# Fitting a minibinder to a bacterial 3D domain

The surface we are looking at belongs to a bacterial 3D domain-containing protein. It takes in strands, loops and a short stretch of helix, with exposed hydrophobic side chains lying among charged ones. A helical minibinder of 64 residues covers it.

Here is the target: MYVTSTGYNSEVGQTDDSPFITADGTHVFDGLVAANFLPMGTKIVFPDNFPGKVFTVHDRMNKRFSSRVDIWFPEHDQAIQWGKRTVRIQILGS

And here is the starting binder: RRVLMSEEDKAFVREALRKGELKDAMHELIDYAEENGVASVAEIMNMSKADLVAFFDKEVLRGQ

Co-folded model of the target and the binder:
Amino acid sequence: MYVTSTGYNSEVGQTDDSPFITADGTHVFDGLVAANFLPMGTKIVFPDNFPGKVFTVHDRMNKRFSSRVDIWFPEHDQAIQWGKRTVRIQILGS
Amino acid sequence: RRVLMSEEDKAFVREALRKGELKDAMHELIDYAEENGVASVAEIMNMSKADLVAFFDKEVLRGQ
């Protein structure tokens, strides 16, 4: 399926009051995705962008953004270079 | 010509900026800027809170 994606990072001045803690109370990590339309713990891949890398939903977005994903990057510049783009995702159900 | 931001969406952005929830504000402003060709995604994502407030005022509130 294809979804709109953006990038984000946890550095001061880019995120809210708890930049390093996700909506389910875990610490941020490389492979983290925020999304509202997938259960917490859902594993996804981006086969065209990050082949072989498994991402996990552990964060939420504001509820008005119900059909997009926000990809966490370790560095601010990585999030900027990602920007906003439509990506293919595969949801791992097994 | 310009795709207008609804009153509901303006209220959301205004409140997000007031609270310092810049990521939430950026998502809406990115969509608006892209739709209307008034700024790039990278420009929005590099804005400080003050810059986002000024952009919102100039391009959304006064530009509509």
């Amino acid at each position: 399926m294809y979804v709109t994606s953006t990038g984000y990072n946890s550095e001061v001045g880019q995120t809210d009051d708890s930049p390093f803690i996700t909506a389910d109370g875990t610490h941020v990590f490389d492979g983290l995705v925020a999304a509202n339309f997938l259960p917490m713990g859902t594993k996804i891949v981006f086969p065209d962008n990050f082949p072989g890398k498994v991402f996990t939903v552990h964060d939420r977005m504001n509820k008005r953004f119900s059909s997009r994903v926000d990809i966490w990057f370790p560095e601010h510049d990585q999030a900027i270079q990602w920007g906003k783009r439509t990506v293919r995702i595969q949801i791992l159900g097994s | 010509r310009r795709v207008l931001m609804s009153e509901e969406d303006k209220a959301f952005v205004r409140e997000a900026l007031r609270k310092g929830e810049l990521k939430d504000a950026m998502h809406e402003l990115i969509d608006y800027a892209e739709e209307n060709g008034v700024a790039s995604v990278a420009e929005i994502m590099n804005m400080s809170k003050a810059d986002l407030v000024a952009f919102f005022d100039k391009e959304v509130l006064r530009g509509q």

Every structure and every change in binding comes from a model's prediction, and none is measured. Each variant is built on the best design so far, the incumbent, and compared with it. Substitutions always refer to the binder.

## The two flanks of the site

If D9T and N46R were made, binding would probably improve. In the binder's first helix, Thr9 trades aspartate's salt bridge with target Arg64 for a hydrogen bond. In the third, Arg46 still rests against target Ile80 but gives up asparagine's hydrogen bond to His76. Binder Lys23 also loses its salt bridge to target Asp70. These losses hardly explain a gain, but both substitutions carry forward.

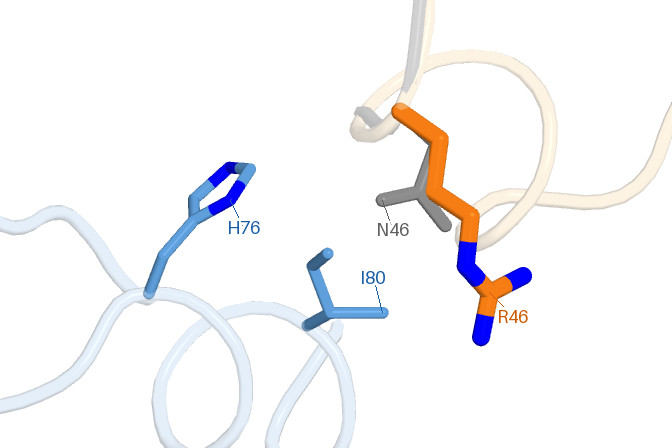
N46R beside target His76 and Ile80, with the old side chain gray, the new one orange and target residues blue. The close-ups each come from a single predicted structure, whose polar contacts are dashed; the discussion ignores those that don't recur across predictions.

Next, K19L, D31Y and M45T: probable severe impairment. The model cannot place this variant reliably. Binder Lys19 only grazes target Thr15, but Asp31 pairs with target Arg68 and Lys84, and Met45 covers Ala79, Ile80 and Gly83. Removing that negative charge or shortening that hydrophobic side chain could each be costly.

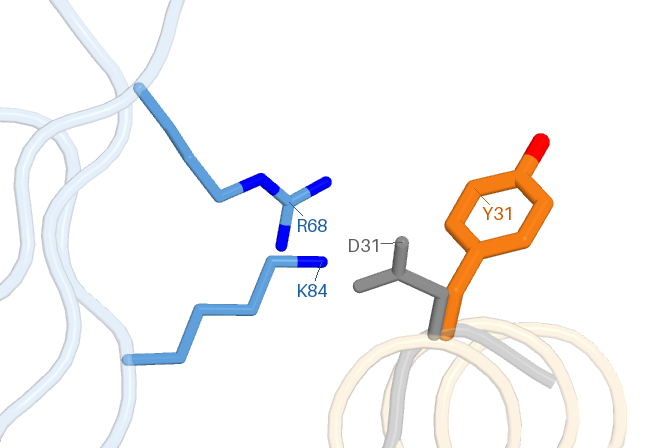
D31Y overlaid on the incumbent's pose, with target Arg68 and Lys84.

## Along the binder's second helix

Per the model, binding after A11N, K23Q and H27L moves upward. Binder Gln23 replaces lysine's contact with target Tyr8 by hydrogen bonds to the Gly7 backbone and Asp70. Leu27 drops histidine's bond to Asp70 and contact with Met61, and lies against Thr6 and Phe65. Position 11 stays off the interface. Plausibly, the amide serves the polar groups while leucine suits the aromatic ring. This is our new incumbent.

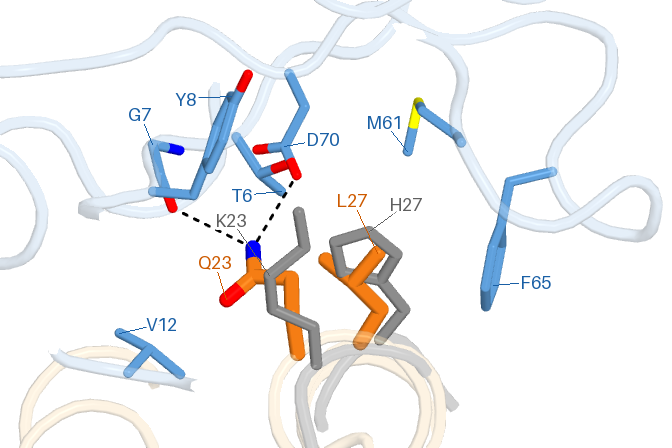
H27L and K23Q among target Thr6, Gly7, Tyr8, Met61, Phe65 and Asp70.

After L22N and D31N, predicted affinity is lower. Binder position 22 loses a faint touch on target Val12, while Glu28 gains contact with target Arg64. Asn31 keeps roughly aspartate's shape, but offers only a hydrogen bond to target Lys84 in place of salt bridges to Arg68 and Lys84. The missing charge is the likelier cause.

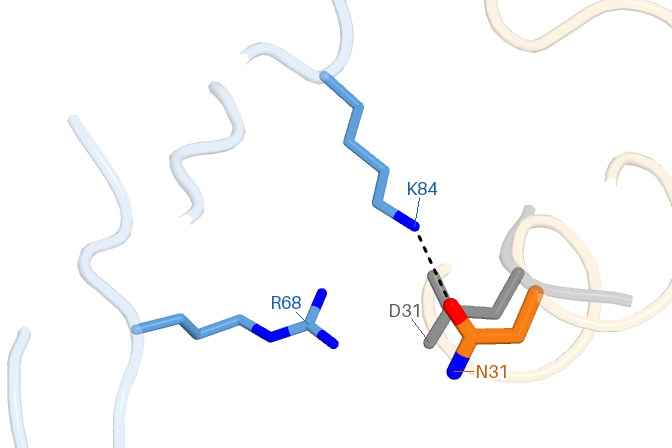
D31N with target Arg68 and Lys84.

Benchmarked against the incumbent, the variant with Q23K, L27Y and R46N ranks lower for predicted binding. Binder Lys23 regains target Tyr8 and the Asp70 salt bridge. Tyr27 spreads across Thr6, Met61 and Phe65, and hydrogen bonds to Asp70 and the Gly7 backbone. But Asn46 only skims His76 and Ile80, and binder Met45 loses a backbone hydrogen bond to target His76. Richer contacts in one place need not improve the whole.

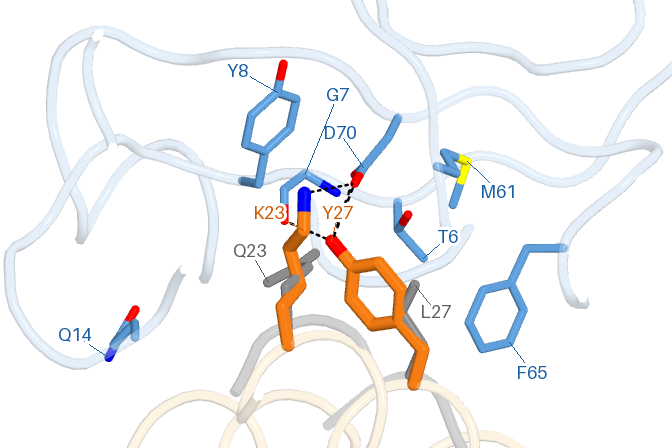
L27Y and Q23K near target Thr6, Gly7, Tyr8, Met61, Phe65 and Asp70.

## Around the target's arginines

On this prediction, F12M and D31L would make binding much weaker, with no dependable placement of the binder. Its Phe12 normally nestles against target Asn62, Arg64 and Phe65, and flexible methionine may fill that space poorly. Leucine at 31, meanwhile, offers no charge to target Arg68 and Lys84.

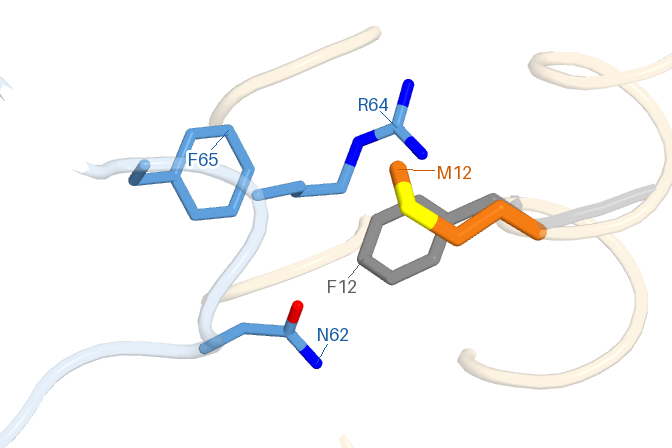
F12M overlaid on the incumbent's pose, with target Asn62, Arg64 and Phe65.

If E8K, K19E and D31N were made, binding would probably be badly compromised. The binding mode becomes uncertain. Binder Glu8 forms a salt bridge with target Arg64, which lysine might repel, while Lys19 has no lasting partner. We have seen D31N in a milder decline, so its companions probably matter here.

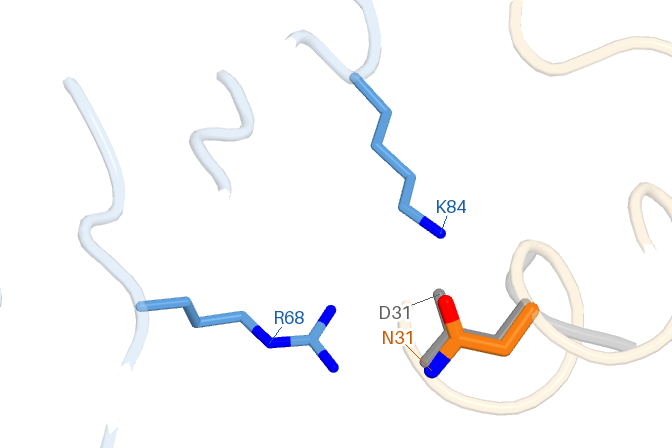
D31N overlaid on the incumbent's pose, with target Arg68 and Lys84.

## The rim and the core

K19T with M26Y: probably a wash. Neither original side chain holds onto the target. Binder Thr19 now brushes target Thr15 and Tyr26 brushes His76, while binder Asp24 loses a hydrogen bond to target Asn62. Such glancing contacts seem to buy little, and the incumbent stays.

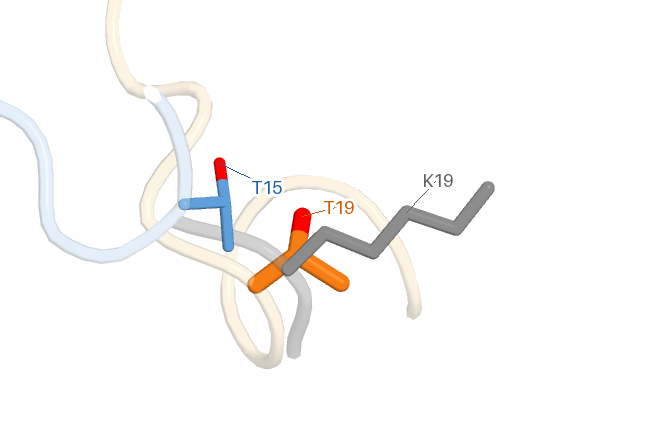
K19T next to target Thr15.

Per the model, binding after F12L, D31A and V41Y moves sharply downward, and no trustworthy complex emerges. The binder loses its ring beside target Phe65 and its charge beside Arg68 and Lys84. It also gains a bulky tyrosine where Val41 sits against target Gly83 and Lys84. Any of these could contribute.

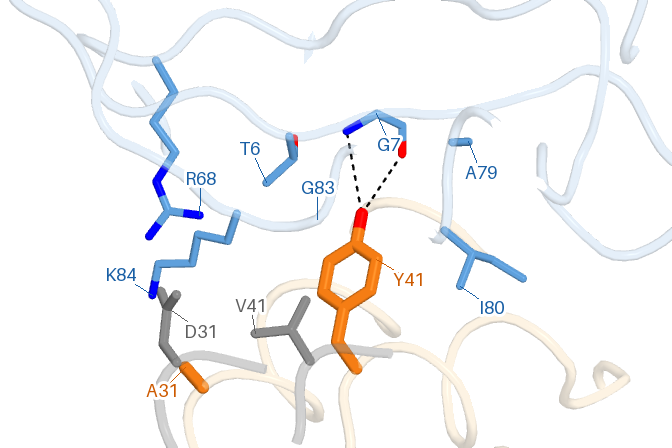
V41Y and D31A near target Arg68, Ala79, Ile80, Gly83 and Lys84.

After K10R, A16S and G63V, predicted affinity is higher. None of these binder positions keeps in contact with the target, before or after, so the contacts offer no explanation. An effect on the binder's own helices is conceivable. All three carry forward.

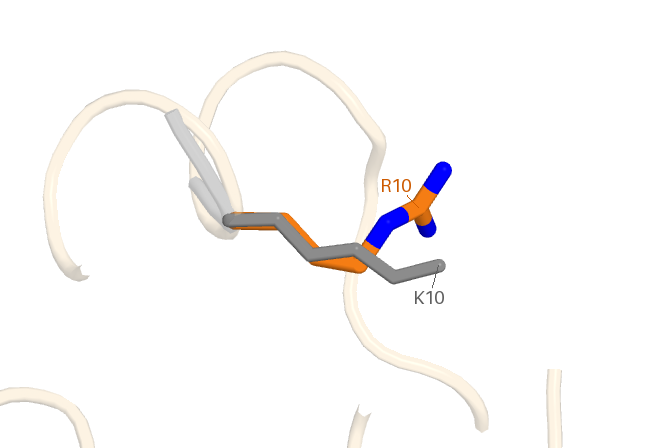
K10R, with no target residue close enough to be drawn.

## From the target's helix to Phe65

Benchmarked against the incumbent, the V41A and M45L variant ranks about equally for predicted binding. Binder Ala41 still meets target Gly83 and Lys84. Leu45 keeps Ile80, Gly83 and the backbone bond to His76, but loses Ala79. Elsewhere, binder Leu22, Gln23 and Ala42 pick up target Gly13, Gln14 and Ile80 respectively, while binder Glu34 sits less closely against target Lys84. The changes may cancel, and we keep the incumbent.

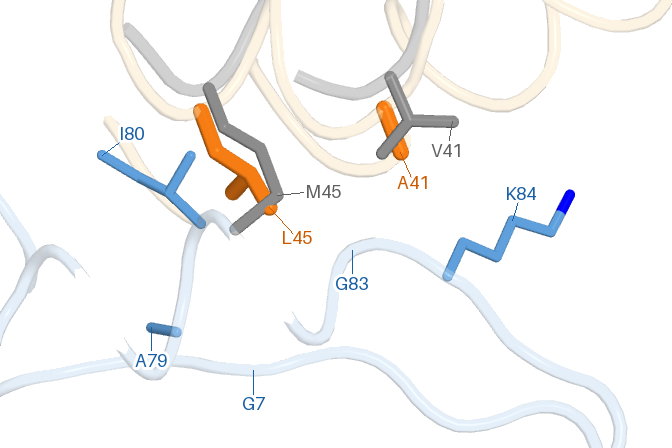
M45L and V41A near target Ala79, Ile80, Gly83 and Lys84.

On this prediction, E28A, I30V and E35L would make binding stronger. Binder Ala28 surrenders glutamate's salt bridge to target Arg64 and only grazes Phe65. Val30 stays against Lys84, and position 35 stays clear of the target. Binder Glu8 also loses its Arg64 bridge and Met45 its backbone bond to His76, while Thr9 settles against Arg64. The source of the gain is unclear, but those bridges appear dispensable. This variant becomes the incumbent.

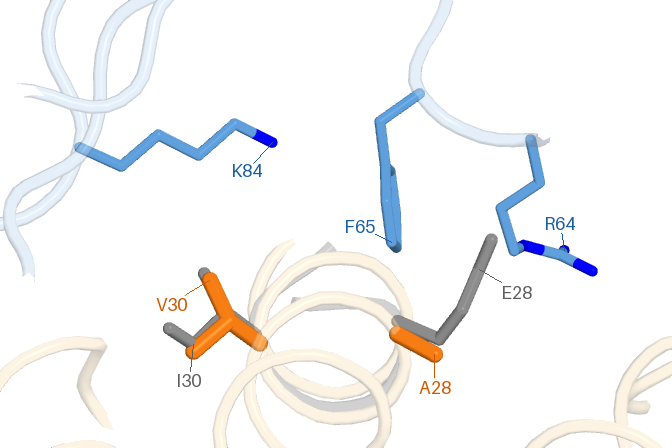
E28A and I30V with target Arg64, Phe65 and Lys84.

## The target's strands and helix

If Q23W and D31Q were made, binding would probably suffer greatly. The model finds no convincing fit. Binder Gln23 lies against target Tyr8 and bonds to Gly7 and Asp70, an arrangement a large indole may not reproduce. Glutamine at 31 again removes the charge facing target Arg68 and Lys84.

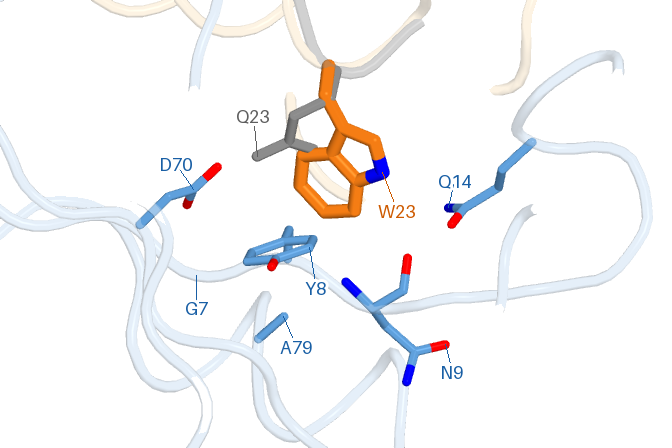
Q23W overlaid on the incumbent's pose, near target Gly7, Tyr8 and Asp70.

K19I with R46Y: probable impairment. Binder position 19 remains without a regular partner. Tyr46 leans on target Ile80 just as arginine does, but binder Met45 loses target Ala79. A rigid ring might disturb the neighboring packing, though the contacts say little.

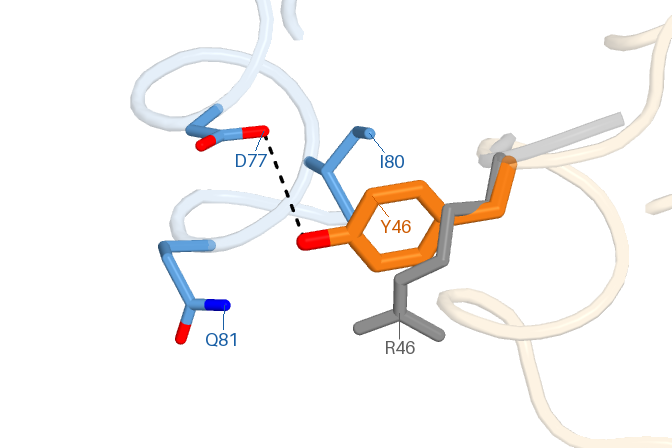
R46Y near target Asp77, Ile80 and Gln81.

## Beside the target's Phe65 and Lys84

Per the model, binding after F12H, G20P and E34Y moves far downward, leaving the binder's position unresolved. Histidine brings a more polar ring to the patch around target Phe65. Proline constrains a binder loop that passes lightly over target Gln14 and Thr15. Tyrosine cannot keep binder Glu34's salt bridge to target Lys84. We cannot divide the blame.

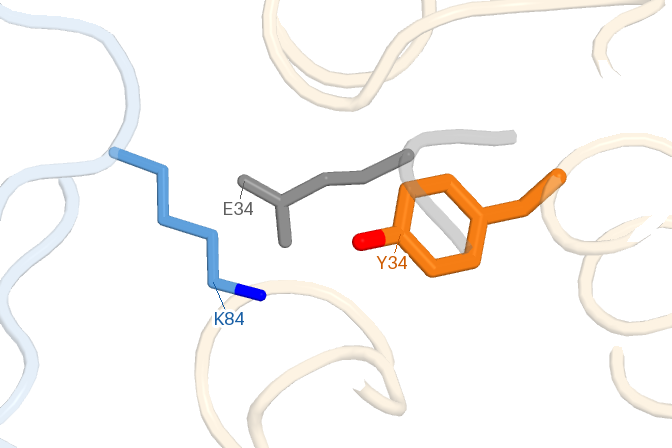
E34Y overlaid on the incumbent's pose, with target Lys84.

After F12L and V30A, predicted affinity is much lower. Here we can inspect the complex. Binder Leu12 still reaches target Asn62 and Arg64 but misses Phe65, Ala30 falls short of Lys84, and Met45 loses Ala79. Both smaller side chains plausibly leave hydrophobic surface uncovered, even with binder Asp31 intact.

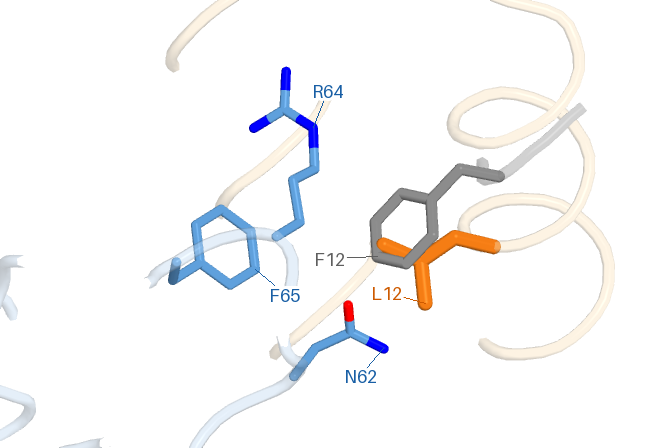
F12L with target Asn62, Arg64 and Phe65.

## What this target wants

The best design is the incumbent that emerges with E28A, I30V and E35L. It has a confidently modelled interface and far better predicted binding than the start.

Its sequence is: RRVLMSEETRNFVRESLRKGELQDAMLALVDYAELNGVASVAEIMRMSKADLVAFFDKEVLRVQ

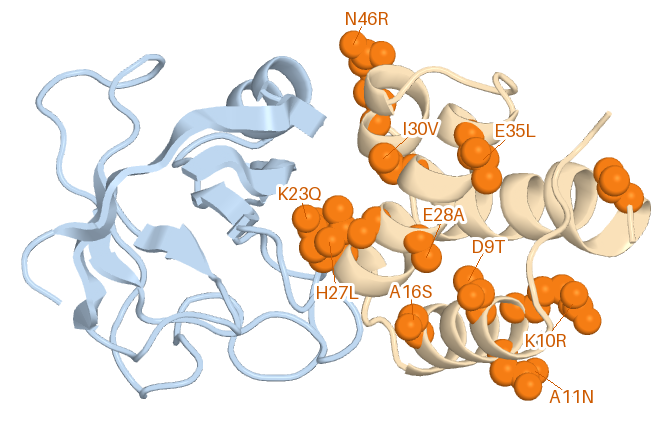
The final complex, with the target pale blue, the binder pale orange and side chains that differ from the start as orange spheres.

The predictions favor phenylalanine at binder position 12, against target Asn62, Arg64 and Phe65, and aspartate at 31, pairing with Arg68 and Lys84. Every variant replacing either fares worse, although always alongside other substitutions.

Around these, they favor glutamine at binder 23 for target Gly7 and Asp70, and leucine at 27 for Thr6 and Phe65. Target Lys84 is best served by valine at binder 30 and glutamate at 34. Toward target Ile80 and Gly83, the model accepts valine and methionine at binder 41 and 45, or alanine and leucine together, with arginine favored at 46. Binder Thr9 and Asp24 complete the interface at target Arg64 and Asn62.

The predictions argue against neutralizing binder position 31, giving up the phenyl ring at 12, or trimming 30 to alanine. Large aromatics at 23, 27, 34, 41 and 46 appear only in losing combinations. Salt bridges to target Arg64, by contrast, look optional.